The target is a bacterial alkylhydroperoxidase, a member of an enzyme family known for helping to break down peroxides; the sequence may be a single domain of it. The site is mostly helical, with the loop residue G17 and the tail T102 to R106 at its edge. Its helices mix greasy side chains (V12, L16, L24), aromatic ones (Y31, Y88), acids (D9, D13, E32, D85) and bases (R27, R28). The tail ends in another base, R106.

Target sequence: MTDISRLHDELVDRVLGSGGTAPLPMRRAAYEATGLDEPLQSLVDKVARHADLVSDGDFDAARAQGLSEDQIFEIVVCAAIGQADREYTGALAALAAATGETGGSR

The binder is a nanobody, numbered sequentially along the chain shown rather than by an antibody scheme. CDR1 sits over the L16 to E32 stretch, CDR2 lies near Y31 and the tail, and CDR3 reaches the acidic helix around D9, the D85/Y88 surface and the tail. Both chains have an R106, so each mention says whose it is. All structures are models, and every effect on binding is a computed estimate of interface quality, not a laboratory result.

Starting design: EVQLVESGGGLVQPGGSLRLSCAASDYTFFVFPMGWYRQAPGKGREFVAAITRDGSTNYADSVKGRFTISRDNSKNTVYLQMNSLRAEDTAVYYCAARYVLSPEYRYWGQGTQVTVSS

Modelled complex:
Amino acid sequence: MTDISRLHDELVDRVLGSGGTAPLPMRRAAYEATGLDEPLQSLVDKVARHADLVSDGDFDAARAQGLSEDQIFEIVVCAAIGQADREYTGALAALAAATGETGGSR
Amino acid sequence: EVQLVESGGGLVQPGGSLRLSCAASDYTFFVFPMGWYRQAPGKGREFVAAITRDGSTNYADSVKGRFTISRDNSKNTVYLQMNSLRAEDTAVYYCAARYVLSPEYRYWGQGTQVTVSS
């Protein structure tokens, strides 16, 4: 197991596990980048795919929903990890196709 | 810590069908690629089927067209529909889970016995 894989696995457990402070359905939706109410859906979309467009206004809107800083942090991290996992899975699939291996992780 | 529990095994005649279920105790289930493996007496554990978190599937050649893996993330459950069962499918079937960045499965169930016999 690489250090990066270990850290990733630990981070997944921390932010998507039972110990998180944001509601579990909200954290799951952030990871999947879908199924959140606005303004959180827009924040998560930006974090996942357009991080350079994230602004103070996005965080102000999240705070106006009554979320704590810890909850907002968890939502952002879940969104980032979700996108990283999707990109990694896509890269492995592309590599398998290019090398002639049968597709899909076992 | 993830706990996996298989069910649905039993005795069936050749040509019959069974549906295996694997329930996960941890609500992080939805992030895991999942797999089914089997082990016949005196043999090593062999790959049967795998499913990614987004639903893409992969099968061992010996079961293609007969077995179907699926998942229901709302129920934290993965399934293996086994049709057209043969004597060589007799084995203990294990459910397994891994993290996306880890090529080896981390969590394994206790197994459920499938016996195909006239």

This design is the first running best, and each variant below is compared with the running best of its moment.

## Variant 1: F30K

The mutation F30K, in CDR1, brings a large predicted loss, so F30 stays. In the running best, F30 lay against the target's L16, R28, Y31 and E32. The lysine variant could not be placed with confidence, so its new contacts are unknown. A likely reason is that lysine gives up the aromatic ring and adds a positive charge close to the target's R28.

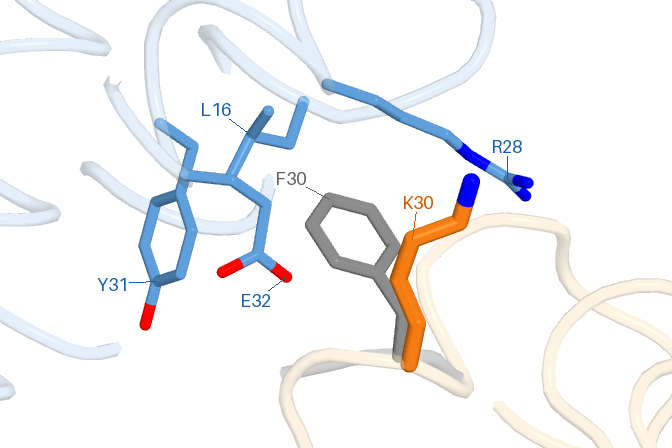
F30K laid onto the earlier design's pose, with the old side chain in gray, the new one in orange and the target's L16, R28, Y31 and E32 in blue. These views use one predicted model apiece and draw its polar contacts as dashes; the description keeps to bonds found in a majority of the models.

## Variant 2: Y105R

With Y105R, in CDR3, the variant falls far behind in the prediction, and the running best is unchanged. Y105 had rested on the target's R106 and used its side chain to hydrogen-bond that residue's backbone. No reliable placement emerged for the arginine. Putting one positive charge beside another probably suits this end of the target poorly.

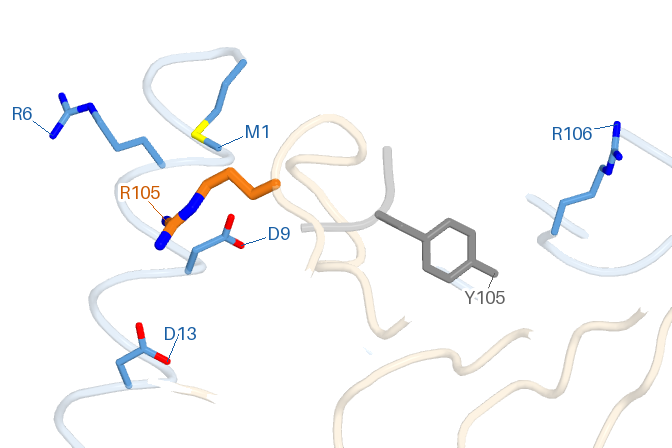
Y105R laid onto the earlier design's pose, beside the target's M1, R6, D9, D13 and R106.

## Variant 3: R98N

R98N, in CDR3, is predicted to destabilize the complex strongly, and R98 is retained. That arginine had hydrogen-bonded the target's S105 and the backbone of the target's R106, holding the tail at two neighboring points. The model gave no trustworthy position for the replacement. Asparagine is polar but shorter and uncharged, so it may fail to reach both partners.

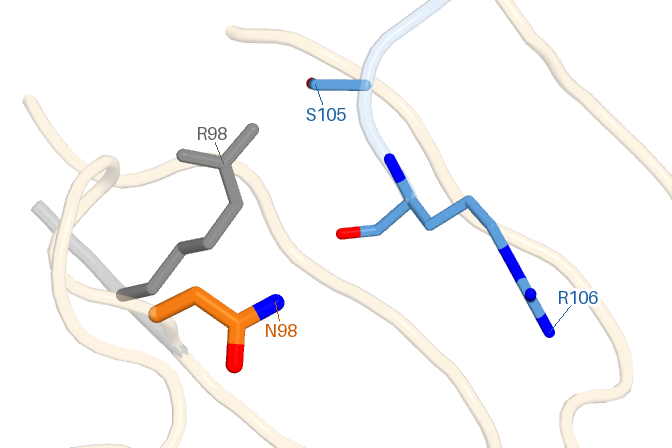
R98N laid onto the earlier design's pose, with the target's S105 and R106.

## Variant 4: R106F

R106F, near the end of CDR3, sharply reduces predicted binding, and the mutation is not carried forward. The binder's R106 had formed a salt bridge with the target's D9. The phenylalanine variant yielded no dependable pose. Phenylalanine has no charge to offer, which probably leaves the acid without its partner.

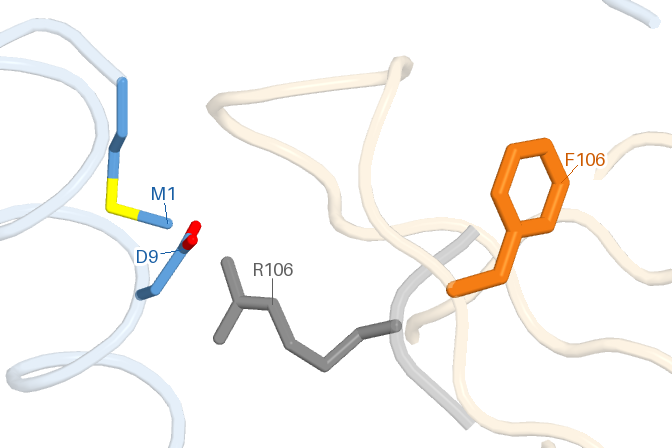
R106F laid onto the earlier design's pose, near the target's M1 and D9.

## Variant 5: R98S

R98S returns to the CDR3 arginine that holds the target's tail, and it comes out far behind in the prediction. The running best therefore keeps R98, with its hydrogen bonds to S105 and to the backbone of the target's R106. Where the serine would settle is uncertain. Like asparagine at this position, serine is short and neutral, so lost reach and lost charge are plausible causes, though the two cannot be separated here.

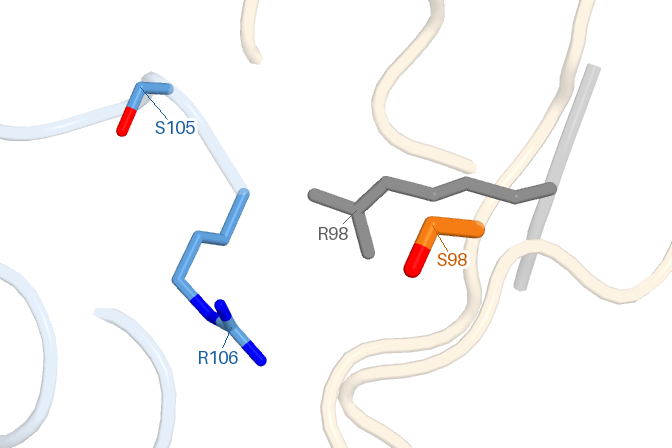
The R98S mutation, with the target's S105 and R106.

## Variant 6: S102P

S102P, in CDR3, carries a large predicted loss, and S102 remains. The serine had made a hydrogen bond to the target's D9, the same acid that pairs with the binder's R106. The proline variant had no confident arrangement at the interface. Proline lacks the hydroxyl needed for that bond and also stiffens the backbone; either could contribute.

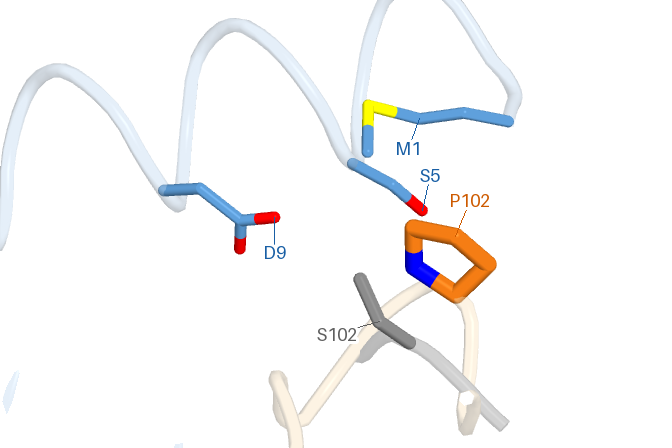
S102P laid onto the earlier design's pose, around the target's M1, S5 and D9.

## Variant 7: R106I

R106I puts a greasy side chain where the binder's R106 had met the target's D9, and the complex is predicted to be far less stable. The arginine and its salt bridge stay in the running best. The isoleucine could not be positioned reliably. Since phenylalanine fared just as badly here, the shared loss of positive charge is the simplest explanation.

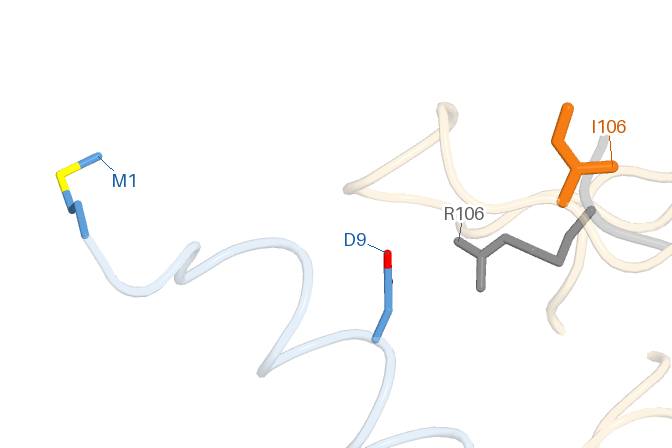
The R106I mutation, with the target's M1 and D9.

## Variant 8: Y27D

Y27D, at the start of CDR1, leaves predicted binding about the same, and the running best keeps Y27. The tyrosine had touched the target's G17, S18 and L24 and hydrogen-bonded the backbone of S18. The aspartate touched only L24. Elsewhere, F30 lost its contact with L16, and L101 lost its backbone hydrogen bond to S5. These losses would suggest a weaker interface, so the contacts do not explain the even result.

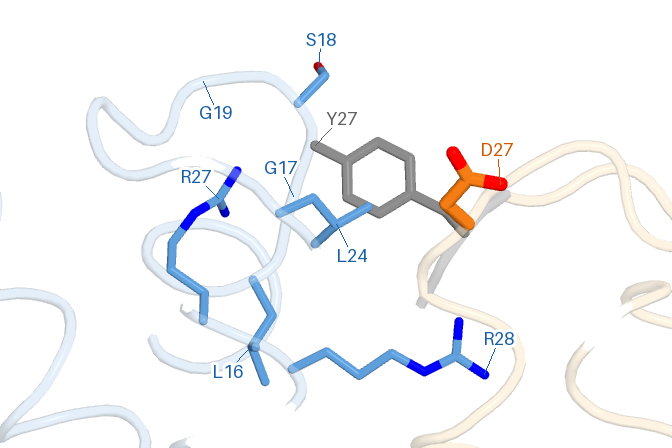
The Y27D mutation, among the target's L16, G17, S18, G19, L24, R27 and R28.

## Variant 9: V100A

V100A, in CDR3, gives a plain predicted loss, and V100 is kept. The valine had sat against the target's D85 and Y88. How the alanine variant would sit is unclear, as its pose was not confident. Alanine is smaller and probably covers less of the greasy surface that Y88 offers.

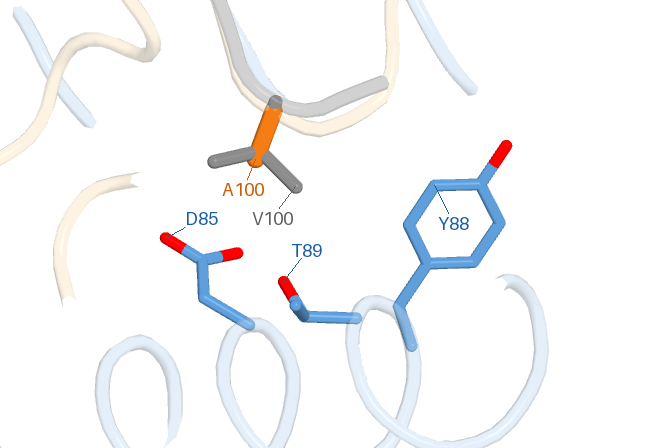
The V100A mutation, near the target's D85, Y88 and T89.

## Variant 10: T28I

T28I, in CDR1, is predicted to stabilize the complex, and the variant becomes the running best. Both threonine and isoleucine touched the target's L16, so the contact partner did not change, while F30 lost its contact with E32. Isoleucine is larger and greasier than threonine, which may suit a leucine neighbor better.

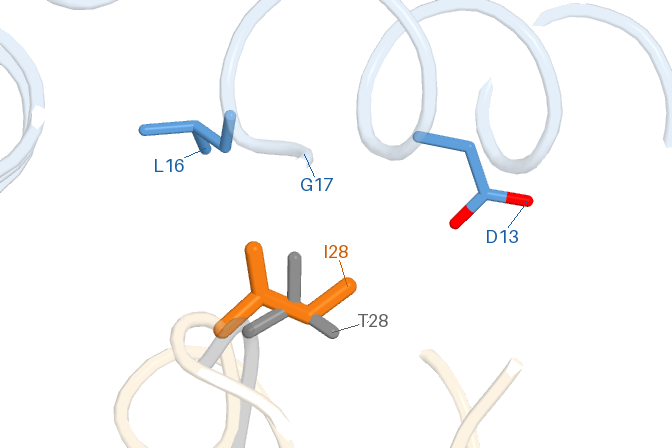
The T28I mutation, beside the target's D13, L16 and G17.

## Variant 11: V31I

V31I, in CDR1, comes out behind in the prediction, so the running best keeps V31 alongside I28. Valine had touched the target's Y31; isoleucine kept that contact and added one with V12. The extra greasy contact did not translate into a predicted gain. Perhaps the larger side chain is a tight fit, though the contacts alone do not show it.

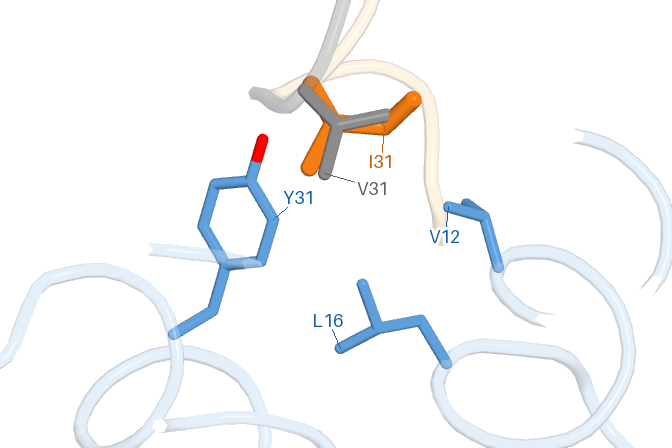
The V31I mutation, with the target's V12, L16 and Y31.

## Variant 12: R53N

For R53N, in CDR2, the prediction is a plain gain, and N53 joins I28 in the running best. R53 had touched the target's Y31 and formed a salt bridge with E32, but it also sat close to R86, which carries the same charge. N53 gave up the salt bridge and hydrogen-bonded Y31 instead. Relief from the repulsion, together with the new bond, may outweigh what was lost.

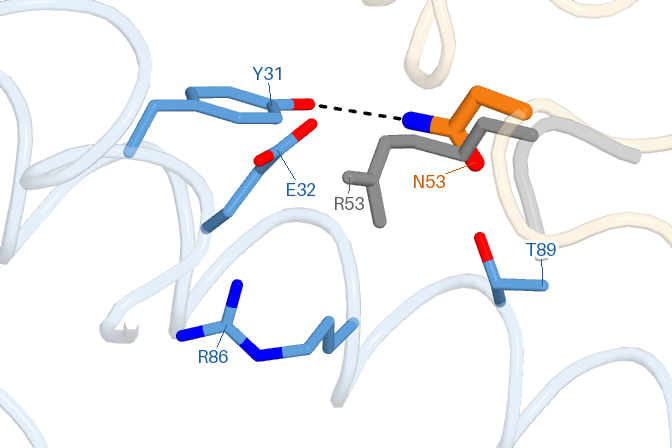
The R53N mutation, with the target's Y31, E32, R86 and T89.

## Variant 13: V31L

V31L enlarges the CDR1 valine that lies against the target's Y31, and predicted binding is greatly reduced. V31 stays. The leucine variant did not settle into a confident pose, so its contacts cannot be compared. Leucine, like isoleucine, is bulkier than valine, and both fell behind, which hints at limited room at this position.

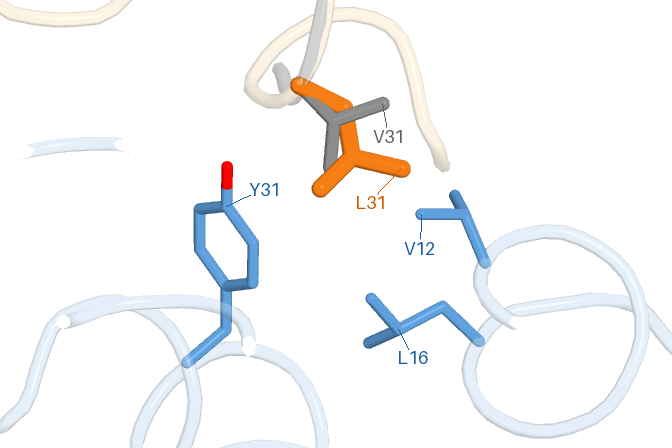
The V31L mutation, near the target's V12, L16 and Y31.

## Variant 14: Y105H

Y105H, in CDR3, is predicted to be strongly destabilizing, and the running best retains Y105. The tyrosine touched the target's R106 and hydrogen-bonded its backbone. The model was unsure where the histidine would lie. Histidine is still aromatic, but it is smaller and lacks the hydroxyl, so a ring alone may not be enough here.

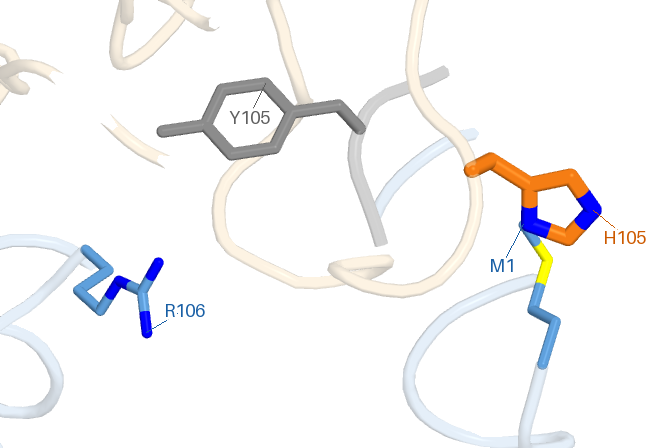
Y105H laid onto the earlier design's pose, with the target's M1 and R106.

## Variant 15: V100Y

V100Y puts a large aromatic side chain at the CDR3 position facing the target's D85 and Y88, and it brings a large predicted loss. V100 is left in place. No firm pose was found for the tyrosine. Because smaller alanine also fell behind, the site may favor a side chain of intermediate size.

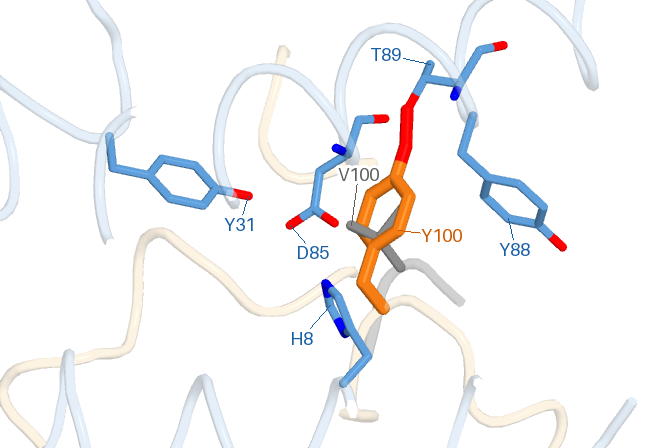
The V100Y mutation, around the target's H8, Y31, D85, Y88 and T89.

## Variant 16: I28T

I28T restores the original CDR1 threonine, now with N53 present, and predicted binding is essentially unchanged. The running best keeps I28. Both side chains touched the target's L16, which agrees with the even result. It also tempers the earlier gain from isoleucine: its benefit may be small or may depend on the residue at position 53.

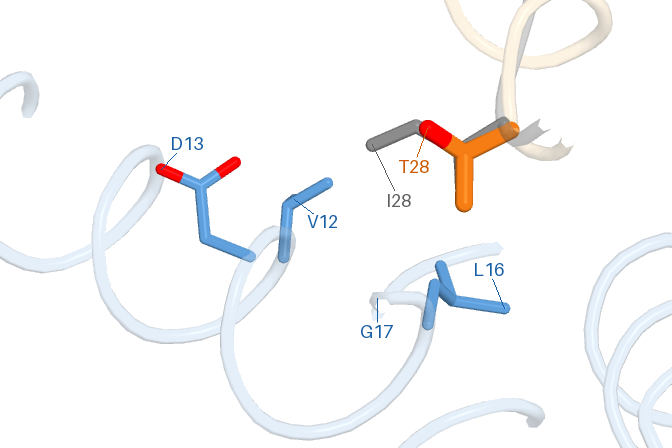
The I28T mutation, with the target's V12, D13, L16 and G17.

## Variant 17: N53Y

N53Y, in CDR2, is predicted to weaken binding, and N53 remains. The asparagine's hydrogen bond to the target's Y31 gave way to contacts with D85 and R86 and a hydrogen bond to the backbone of R86. Meanwhile, Y27 lost its contact with G17 and its bond to the backbone of S18, and T52 lost its contact with T89. The bulky tyrosine may gain locally at its neighbors' expense.

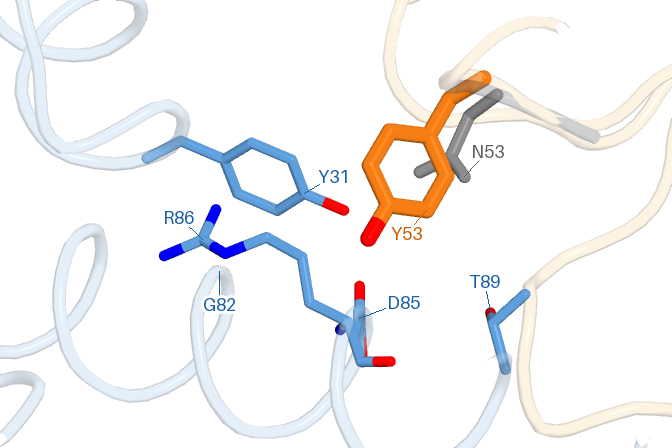
The N53Y mutation, among the target's Y31, G82, D85, R86 and T89.

## Variant 18: F30Y

F30Y, in CDR1, comes out ahead in the prediction, and Y30 enters the running best with I28 and N53. Phenylalanine and tyrosine both touched the target's R28 and Y31, so the listed contacts do not account for the gain. Tyrosine keeps the aromatic ring and adds a hydroxyl, which may suit this partly charged surface better.

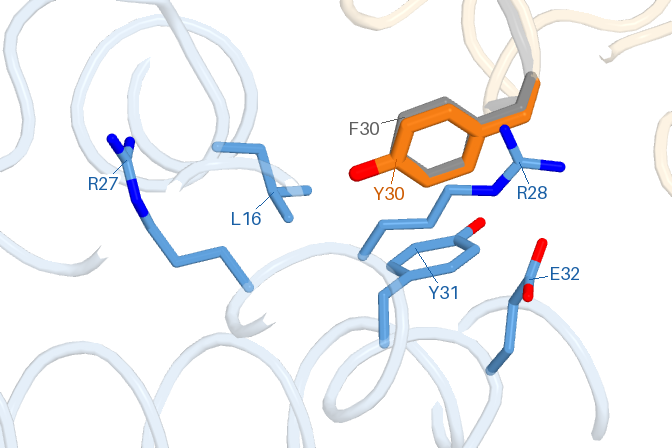
The F30Y mutation, beside the target's L16, R27, R28, Y31 and E32.

## Variant 19: Y30L

Y30L, at the same CDR1 position, produces a large predicted loss, and Y30 is kept. Leucine still touched the target's R28 and Y31 and added E32. Elsewhere, I28 gained a contact with V12, and N73 gained a backbone hydrogen bond to R28. More contacts but a worse prediction means the contacts do not explain the result; the missing aromatic ring is a plausible cause.

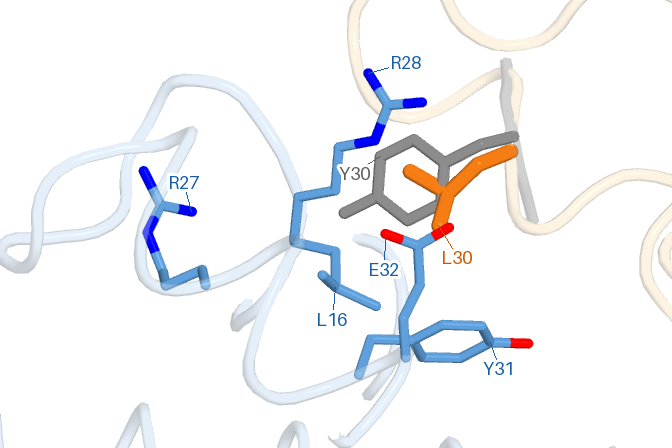
The Y30L mutation, with the target's L16, R27, R28, Y31 and E32.

## The final design

The overall best is the starting design with T28I, R53N and F30Y. It is predicted to bind far better than the start, and its modelled interface is confident.

Final design: EVQLVESGGGLVQPGGSLRLSCAASDYIFYVFPMGWYRQAPGKGREFVAAITNDGSTNYADSVKGRFTISRDNSKNTVYLQMNSLRAEDTAVYYCAARYVLSPEYRYWGQGTQVTVSS

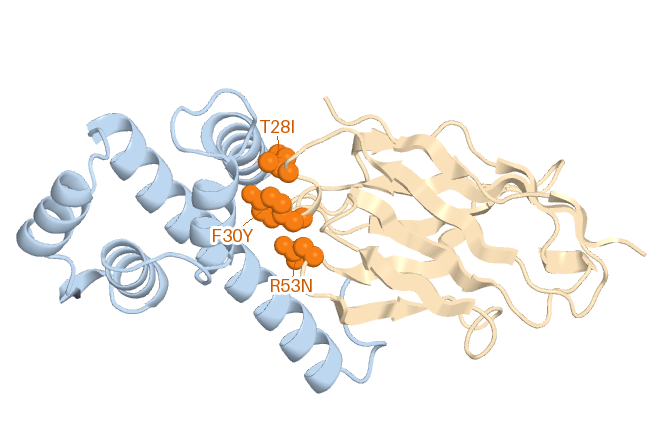
The whole final complex, with the target in pale blue, the binder in pale orange and the side chains that differ from the start as orange spheres.

## What this target wants from a binder

The predictions favor a CDR3 that answers the target's charges precisely. At position 106, a positive side chain should face D9, since both greasy replacements fell far behind. Position 98 calls for arginine to hold the tail, where short, neutral side chains did poorly. Position 102 favors serine, with its hydrogen bond to D9, over proline. At 105, tyrosine's large ring and hydroxyl look better than histidine or a second positive charge beside the target's R106. Position 100 favors valine over something smaller or much larger.

In CDR1, position 30 wants an aromatic side chain, with tyrosine ahead of phenylalanine; lysine and leucine both failed badly in the prediction. Position 31 favors compact valine over its bulkier relatives. Position 28 accepts isoleucine or threonine, with isoleucine's advantage in doubt. Position 27 tolerated aspartate, so it seems less demanding.

In CDR2, position 53 favors a modest polar side chain such as asparagine. Avoid arginine there, close to the target's R86, and avoid bulky tyrosine, which came with lost contacts elsewhere. More broadly, extra contacts are a poor guide on their own: several variants gained them and were still predicted to bind less well.